Client: My target is a bacterial EthD domain-containing protein: MKKGSIKVSVIYPNSEGKKFDMDYYCHKHVPMVGSLLGDALKAATVEMGIGGGAPGSSAPYAGMGNMYFNSVEEFENAFGPNAHEIMGDLPNFTDIEPIIQVSEVMI

The starting binder is a nanobody: EVQLVESGGGQVETGGSLRLSCQASGSIAGFLLLAWFRQRPGKEREFVATILGPAGWPTYGSSVKGRFTISRDNAKSTVYLQMNSLKPEDTAVYYCYAWNIKEESWGQGTQVTVSS

A model of the two together, with the target as the first chain:
Amino acid sequence: MKKGSIKVSVIYPNSEGKKFDMDYYCHKHVPMVGSLLGDALKAATVEMGIGGGAPGSSAPYAGMGNMYFNSVEEFENAFGPNAHEIMGDLPNFTDIEPIIQVSEVMI
Amino acid sequence: EVQLVESGGGQVETGGSLRLSCQASGSIAGFLLLAWFRQRPGKEREFVATILGPAGWPTYGSSVKGRFTISRDNAKSTVYLQMNSLKPEDTAVYYCYAWNIKEESWGQGTQVTVSS
């Protein structure tokens, strides 16, 4: 994504005993989000955690979803009306409370 | 299960102000999404305002942006909706909503009526 784009990261911390259904996330949840957000959503990626920063260490995050928008206003206008529906689907694939960050792309 | 009870509704003239409160029966500090929705006469329930995340990212529906302000007071377990410059089309039942991964709750609603 180009400098000045807005990235919304949805991060699922990896912890003992928590569940994260990556198949549902990739094939059900993320497509639903794309449909709801429409043209405001410029790009999306999903990552599965495979390791930490130290050799042999576990990933701090089980999974991450990233959404890209042209502006904070476009994100807000698309997400606000759909927020309860999007967030309401999370229990279908996880019991992990997500961390959400809105960032500006600098390079 | 957290119970949500709205208050502060009532009748007000066009151009007036009201402040809605949504009192939770328990802590709201752990709720990632807090919101207000409304249902206008003969219409489907529609989005009014949200607060997302611990930093409190507010978003607003286009018809209320600039006039309404959502806020939270975790110490009082309360969500607010400050409504200024009210118009007759703001007449609706207003519902409070709270969500985290473990629970989802809706309030019973409070009526706001804006007279011409």
């Amino acid at each position: 994504m180009k400098k000045g784009s807005i990235k919304v990261s949805v991060i699922y911390p990896n912890s003992e005993g928590k569940k994260f259904d990556m198949d549902y996330y990739c094939h059900k949840h993320v497509p639903m989000v794309g449909s709801l957000l429409g043209d405001a959503l410029k790009a999306a990626t999903v990552e599965m955690g495979i390791g930490g920063g130290a050799p042999g260490s576990s990933a701090p995050y089980a999974g991450m979803g990233n959404m890209y928008f042209n502006s904070v206003e476009e994100f807000e206008n698309a997400f606000g009306p759909n927020a309860h529906e999007i967030m309401g689907d999370l229990p279908n694939f996880t019991d992990i409370e997500p961390i959400i960050q809105v960032s500006e792309v600098m390079i | 299960e957290v119970q949500l009870v709205e208050s502060g509704g009532g009748q007000v003239e066009t151009g007036g102000s009201l402040r809605l409160s949504c009192q939770a029966s328990g802590s709201i500090a752990g709720f990632l999404l807090l919101a207000w929705f409304r249902q206008r006469p003969g219409k489907e329930r529609e989005f009014v305002a949200t607060i997302l995340g611990p930093a409190g990212w507010p978003t607003y529906g286009s018809s209320v942006k600039g006039r309404f302000t959502i806020s939270r007071d975790n110490a009082k377990s309360t969500v607010y909706l400050q409504m200024n410059s009210l118009k007759p089309e703001d007449t609706a039942v207003y519902y409070c909503y709270a969500w985290n991964i473990k629970e989802e709750s809706w309030g019973q609603g409070t009526q706001v009526t804006v007279s011409s």

Where does it sit?

Consultant: Structures and binding outcomes here are all computed, not measured. The site covers a helical stretch of the target from Val72 to Pro91, a loop from Thr94 to Pro98, and the strand residues Ile100 and Val102. Numbering is sequential along each chain, without an antibody scheme. Each variant is built on and compared with the best design so far, the reference.

Client: In the binder's CDR2, Leu52 lies against the target's Phe79 and Ile100. Does L52V give the target a stronger partner?

Consultant: No, a much weaker one is predicted, with no reliable placement on the target. Valine is also hydrophobic, but probably too short to reach this greasy patch.

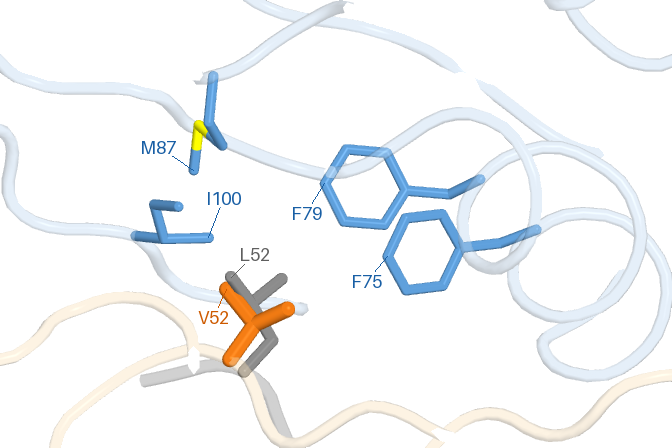
L52V near the target's Phe75, Phe79, Met87 and Ile100, with the old side chain gray, the new one orange and target residues blue. These views use one predicted model apiece and draw its polar contacts as dashes; the discussion ignores those that don't recur across predictions.

Client: Trp57, also in CDR2, covers the target's Val72 and Val102. Is the binder worse after W57E?

Consultant: Yes, it is predicted to bind far worse, and its position becomes uncertain. Glutamate likely fails to cover the valines, and brings a negative charge near the target's Glu76.

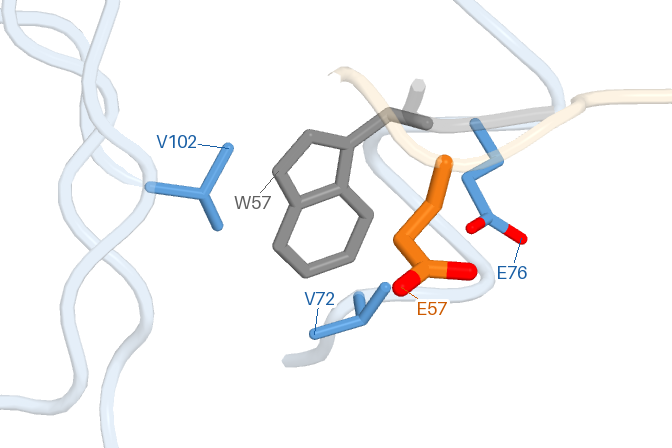
W57E, laid onto the earlier design's pose, with the target's Val72, Glu76 and Val102.

Client: Asn100 in CDR3 only grazes the target's Glu97. How does N100R compare with the reference in affinity?

Consultant: It falls far short in the prediction, with no dependable pose. Arginine beside glutamate looks attractive, and the contacts don't explain the loss. Asparagine may help shape the loop.

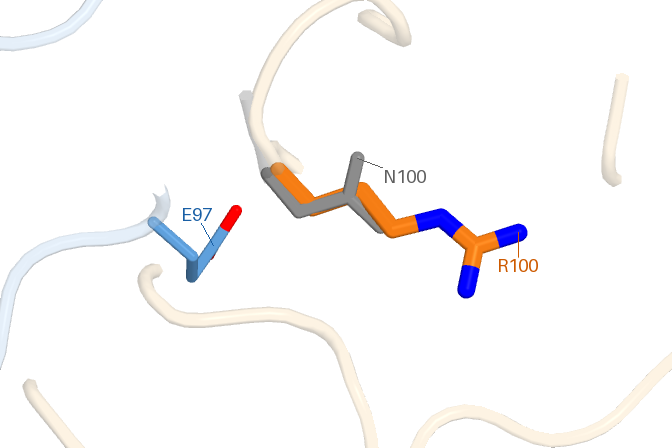
N100R beside the target's Glu97.

Client: Back at Trp57, over the target's two valines, does W57S reduce affinity?

Consultant: Yes, predicted affinity drops sharply, again without a trustworthy pose. Serine is uncharged, which suggests that losing the large ring is damaging in itself.

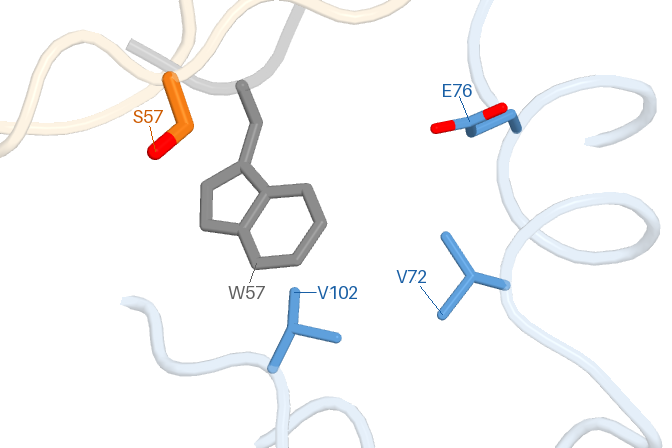
W57S with the target's Val72, Glu76 and Val102.

Client: Tyr97 in CDR3 rests on the target's His84. After Y97N, how well does it bind?

Consultant: About as well as before, by prediction. Asn97 hydrogen-bonds to His84, perhaps making up for the lost ring. Elsewhere, the binder's Trp99 loses its hydrogen bond to the target's Met87 backbone, and the binder's Lys102 approaches the target's like-charged Lys18. The starting design remains the reference.

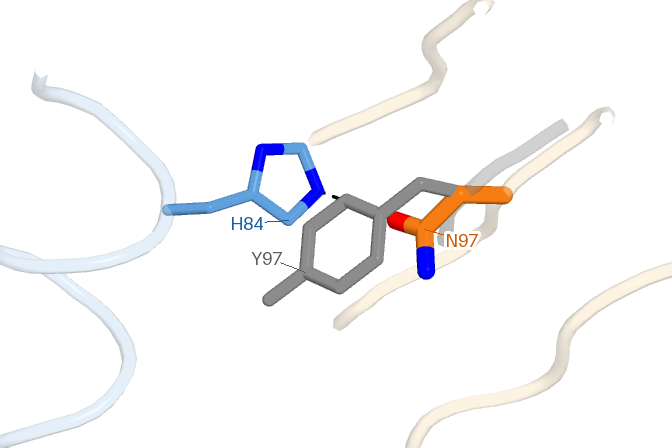
Y97N beside the target's His84.

Client: Thr50 in CDR2 just brushes the target's Gly80. Does T50Q show enhanced affinity?

Consultant: Yes, predicted affinity is enhanced, and T50Q is carried forward. Gln50 settles against Gly80. Glycine has no side chain, so the longer glutamine plausibly fills space above the helix. The gain comes although the binder's Leu33 leaves the target's Met87, and Lys102 again nears the target's Lys18.

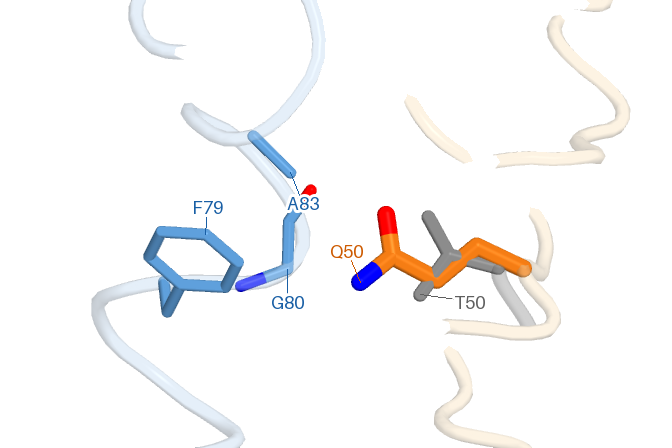
T50Q with the target's Phe79, Gly80 and Ala83.

Client: Leu32 in CDR1 touches the target's Met87, Pro98 and Ile100. Does L32W make a stronger partner?

Consultant: No, a far weaker one is expected, and it finds no convincing position. Tryptophan is probably too bulky for the space among those residues.

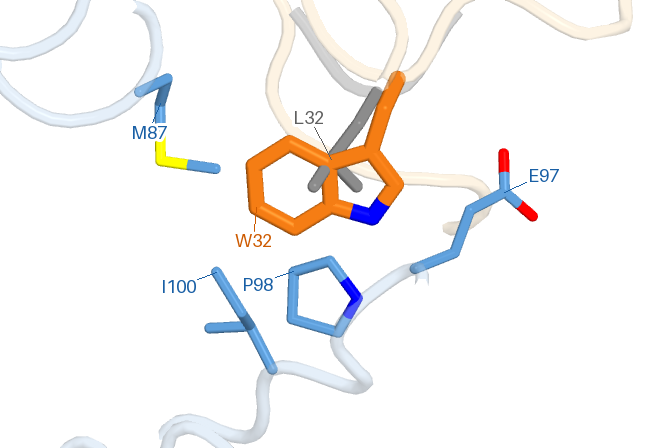
L32W with the target's Met87, Glu97, Pro98 and Ile100.

Client: Trp99 in CDR3 contacts the target's Met87 and Leu90 and hydrogen-bonds to the Met87 backbone. Is the binder worse after W99F?

Consultant: Yes, it is predicted to bind worse. Phe99 touches Met87, Gly88 and Pro91, but lacks the ring NH to donate that hydrogen bond. The binder's Ile101 also loses the target's Ile96. A new salt bridge from the binder's Lys65 to the target's Glu76, and the separation of Lys102 from Lys18, apparently don't compensate. Since Y97N loses the same hydrogen bond without a net cost, ring size and fit probably matter too.

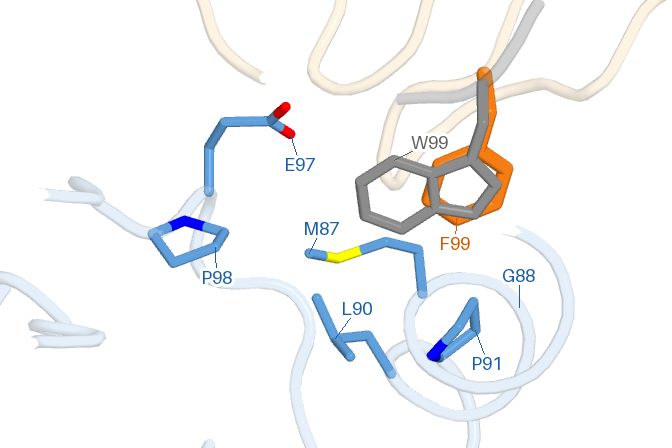
W99F with the target's Met87, Gly88, Leu90, Pro91, Glu97 and Pro98.

Client: Ile101 in CDR3 nestles among the target's Leu90, Pro91 and Thr94 through Glu97, with a backbone hydrogen bond to Glu97. How does I101V compare with the reference?

Consultant: Its predicted affinity falls far short, and no pose is reliable. Valine is only one carbon smaller, so this pocket seems to need complete filling.

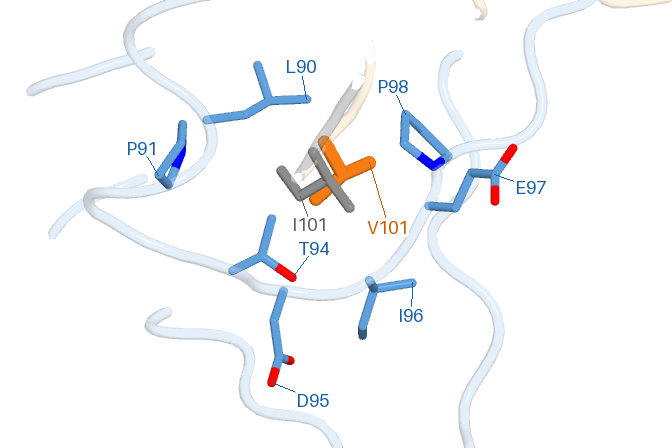
I101V with the target's Leu90, Pro91 and Thr94 through Pro98.

Client: Leu33 in CDR1 leans on the target's Ala83 and His84. Does L33N reduce affinity?

Consultant: Yes, greatly, in the prediction. Asn33 touches the target's Met87 instead, as does the binder's Leu52. Asparagine is similar in size but polar, and burying its amide without a hydrogen-bond partner is probably costly.

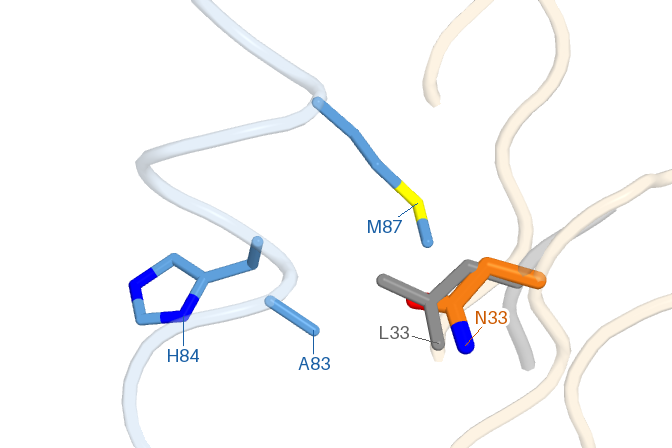
L33N with the target's Ala83, His84 and Met87.

Client: Returning to Leu52, against the target's Phe79 and Ile100, how well does it bind after L52Y?

Consultant: Much less well, the prediction says, with its placement unresolved. Tyrosine likely crowds the patch. With both a smaller and a larger residue losing, leucine appears closely matched to the space.

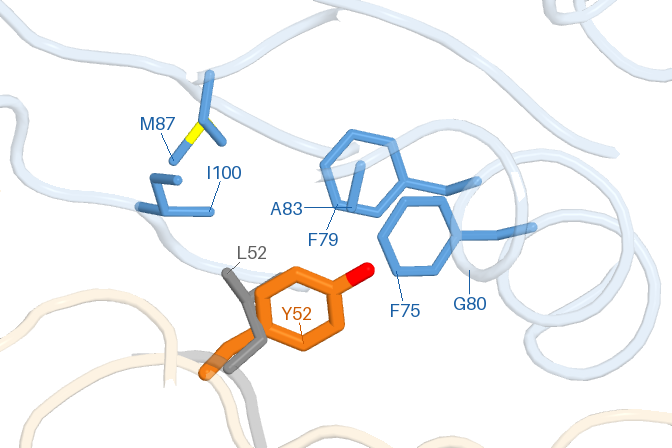
L52Y with the target's Phe75, Phe79, Gly80, Ala83, Met87 and Ile100.

Client: Pro58 in CDR2 makes only glancing contact with the target's Glu76. Does P58L enhance affinity?

Consultant: Yes, in the prediction, so P58L joins T50Q in the reference. Leu58 hardly touches Glu76 either, so its own contacts don't explain the gain. Removing proline's backbone constraint may let the binder settle differently: its framework Trp106 now meets the target's His84, and its Lys102 moves away from the target's Lys18.

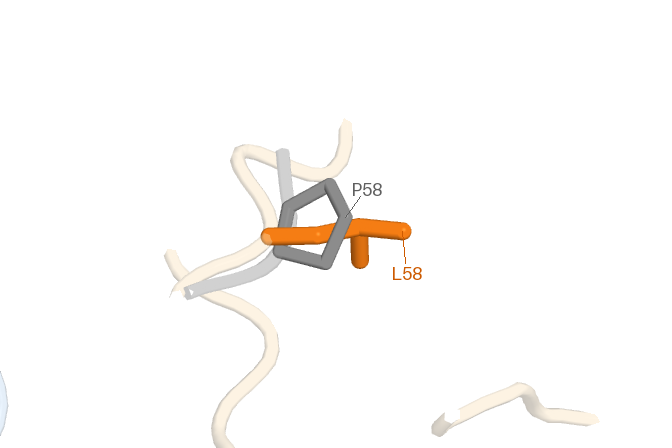
P58L, with no target residue close enough to be drawn.

Client: In this reference, Ile101 contacts the target's Leu90, Pro91 and Asp95 through Glu97, keeping its backbone hydrogen bond. Does I101V give a stronger partner here?

Consultant: No, a far weaker one is predicted, once more without a credible pose. The repeat supports the idea that the pocket needs isoleucine's full length.

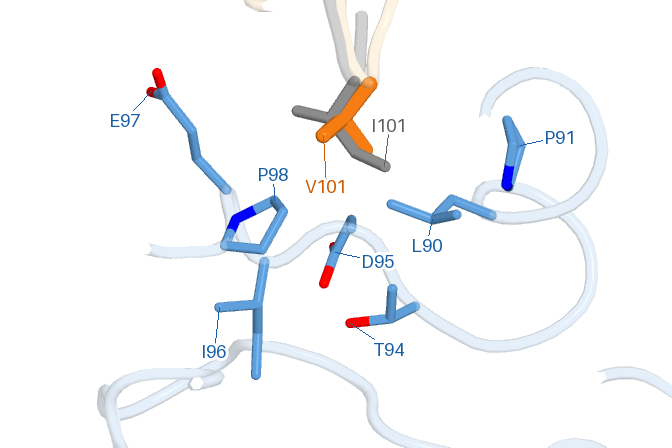
I101V in the P58L background, with the target's Leu90, Pro91 and Thr94 through Pro98.

Client: Trp57 now lies on the target's Val72, Phe75 and Val102 and hydrogen-bonds to Glu76. Is the binder worse after W57L?

Consultant: Yes, its modelled binding is far worse. Leu57 keeps only Phe75. Hydrophobicity alone seems insufficient, as leucine can neither span the patch nor donate the hydrogen bond.

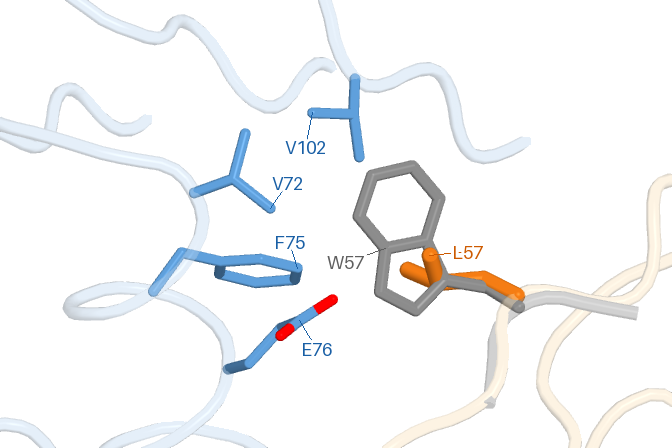
W57L with the target's Val72, Phe75, Glu76 and Val102.

Client: Tyr97 now both rests on the target's His84 and hydrogen-bonds to its backbone. How does Y97K compare with the reference?

Consultant: It falls far below in predicted affinity, and its pose is uncertain. Neutral asparagine is tolerated here in the starting design, so the trouble is likely lysine's charge or its long, flexible chain.

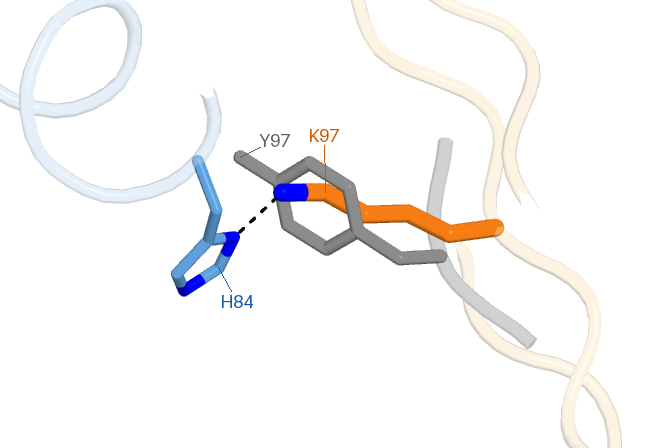
Y97K beside the target's His84.

Client: Leu32 now touches only the target's Pro98. Does L32S reduce affinity?

Consultant: No, it raises predicted affinity, and L32S is kept. Ser32 hydrogen-bonds to the target's Glu97, while the binder's Trp99 gains contact with Pro98. A small polar residue seems to suit this spot, pairing with the target's loop and leaving room that tryptophan at position 32 would crowd.

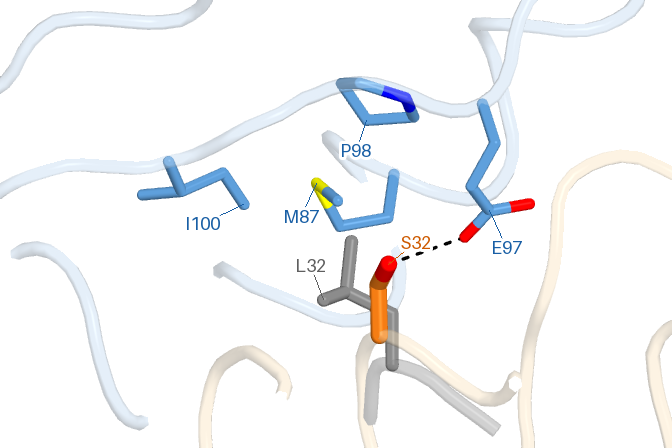
L32S with the target's Met87, Glu97, Pro98 and Ile100.

Client: Which design is best overall?

Consultant: The one combining T50Q, P58L and L32S. It is predicted to bind far better than the start, with a confidently modelled interface.

Its sequence is: EVQLVESGGGQVETGGSLRLSCQASGSIAGFSLLAWFRQRPGKEREFVAQILGPAGWLTYGSSVKGRFTISRDNAKSTVYLQMNSLKPEDTAVYYCYAWNIKEESWGQGTQVTVSS

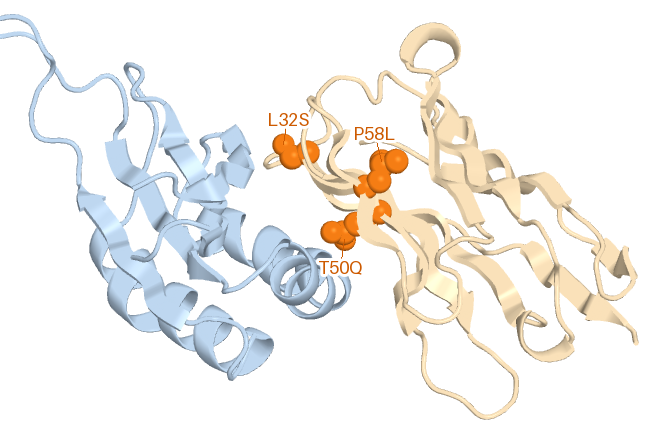
The final complex, with the target pale blue, the binder pale orange and the side chains that differ from the start as orange spheres.

Client: What does this target want from a binder?

Consultant: The predictions favor closely fitted hydrophobic anchors. The binder's Trp57 spans the target's Val72, Phe75 and Val102, Leu52 fits against Phe79 and Ile100, and Leu33 covers Ala83 and His84. In CDR3, Trp99 lies on Met87, Leu90 and Pro98, and Ile101 fills the pocket between Leu90 and Glu97. Both tryptophans also form hydrogen bonds.

Around these anchors, the predictions favor a small hydrogen-bonding residue at binder position 32, glutamine's reach at 50, leucine over proline at 58, and a neutral residue such as tyrosine or asparagine at 97. The framework's Phe37, Phe47, Lys65 and Trp106 also contact the target, though no variant tests them.

The predictions argue against shrinking an anchor, making one polar, putting a bulky ring at 32 or 52, or adding positive charge at 97 or 100.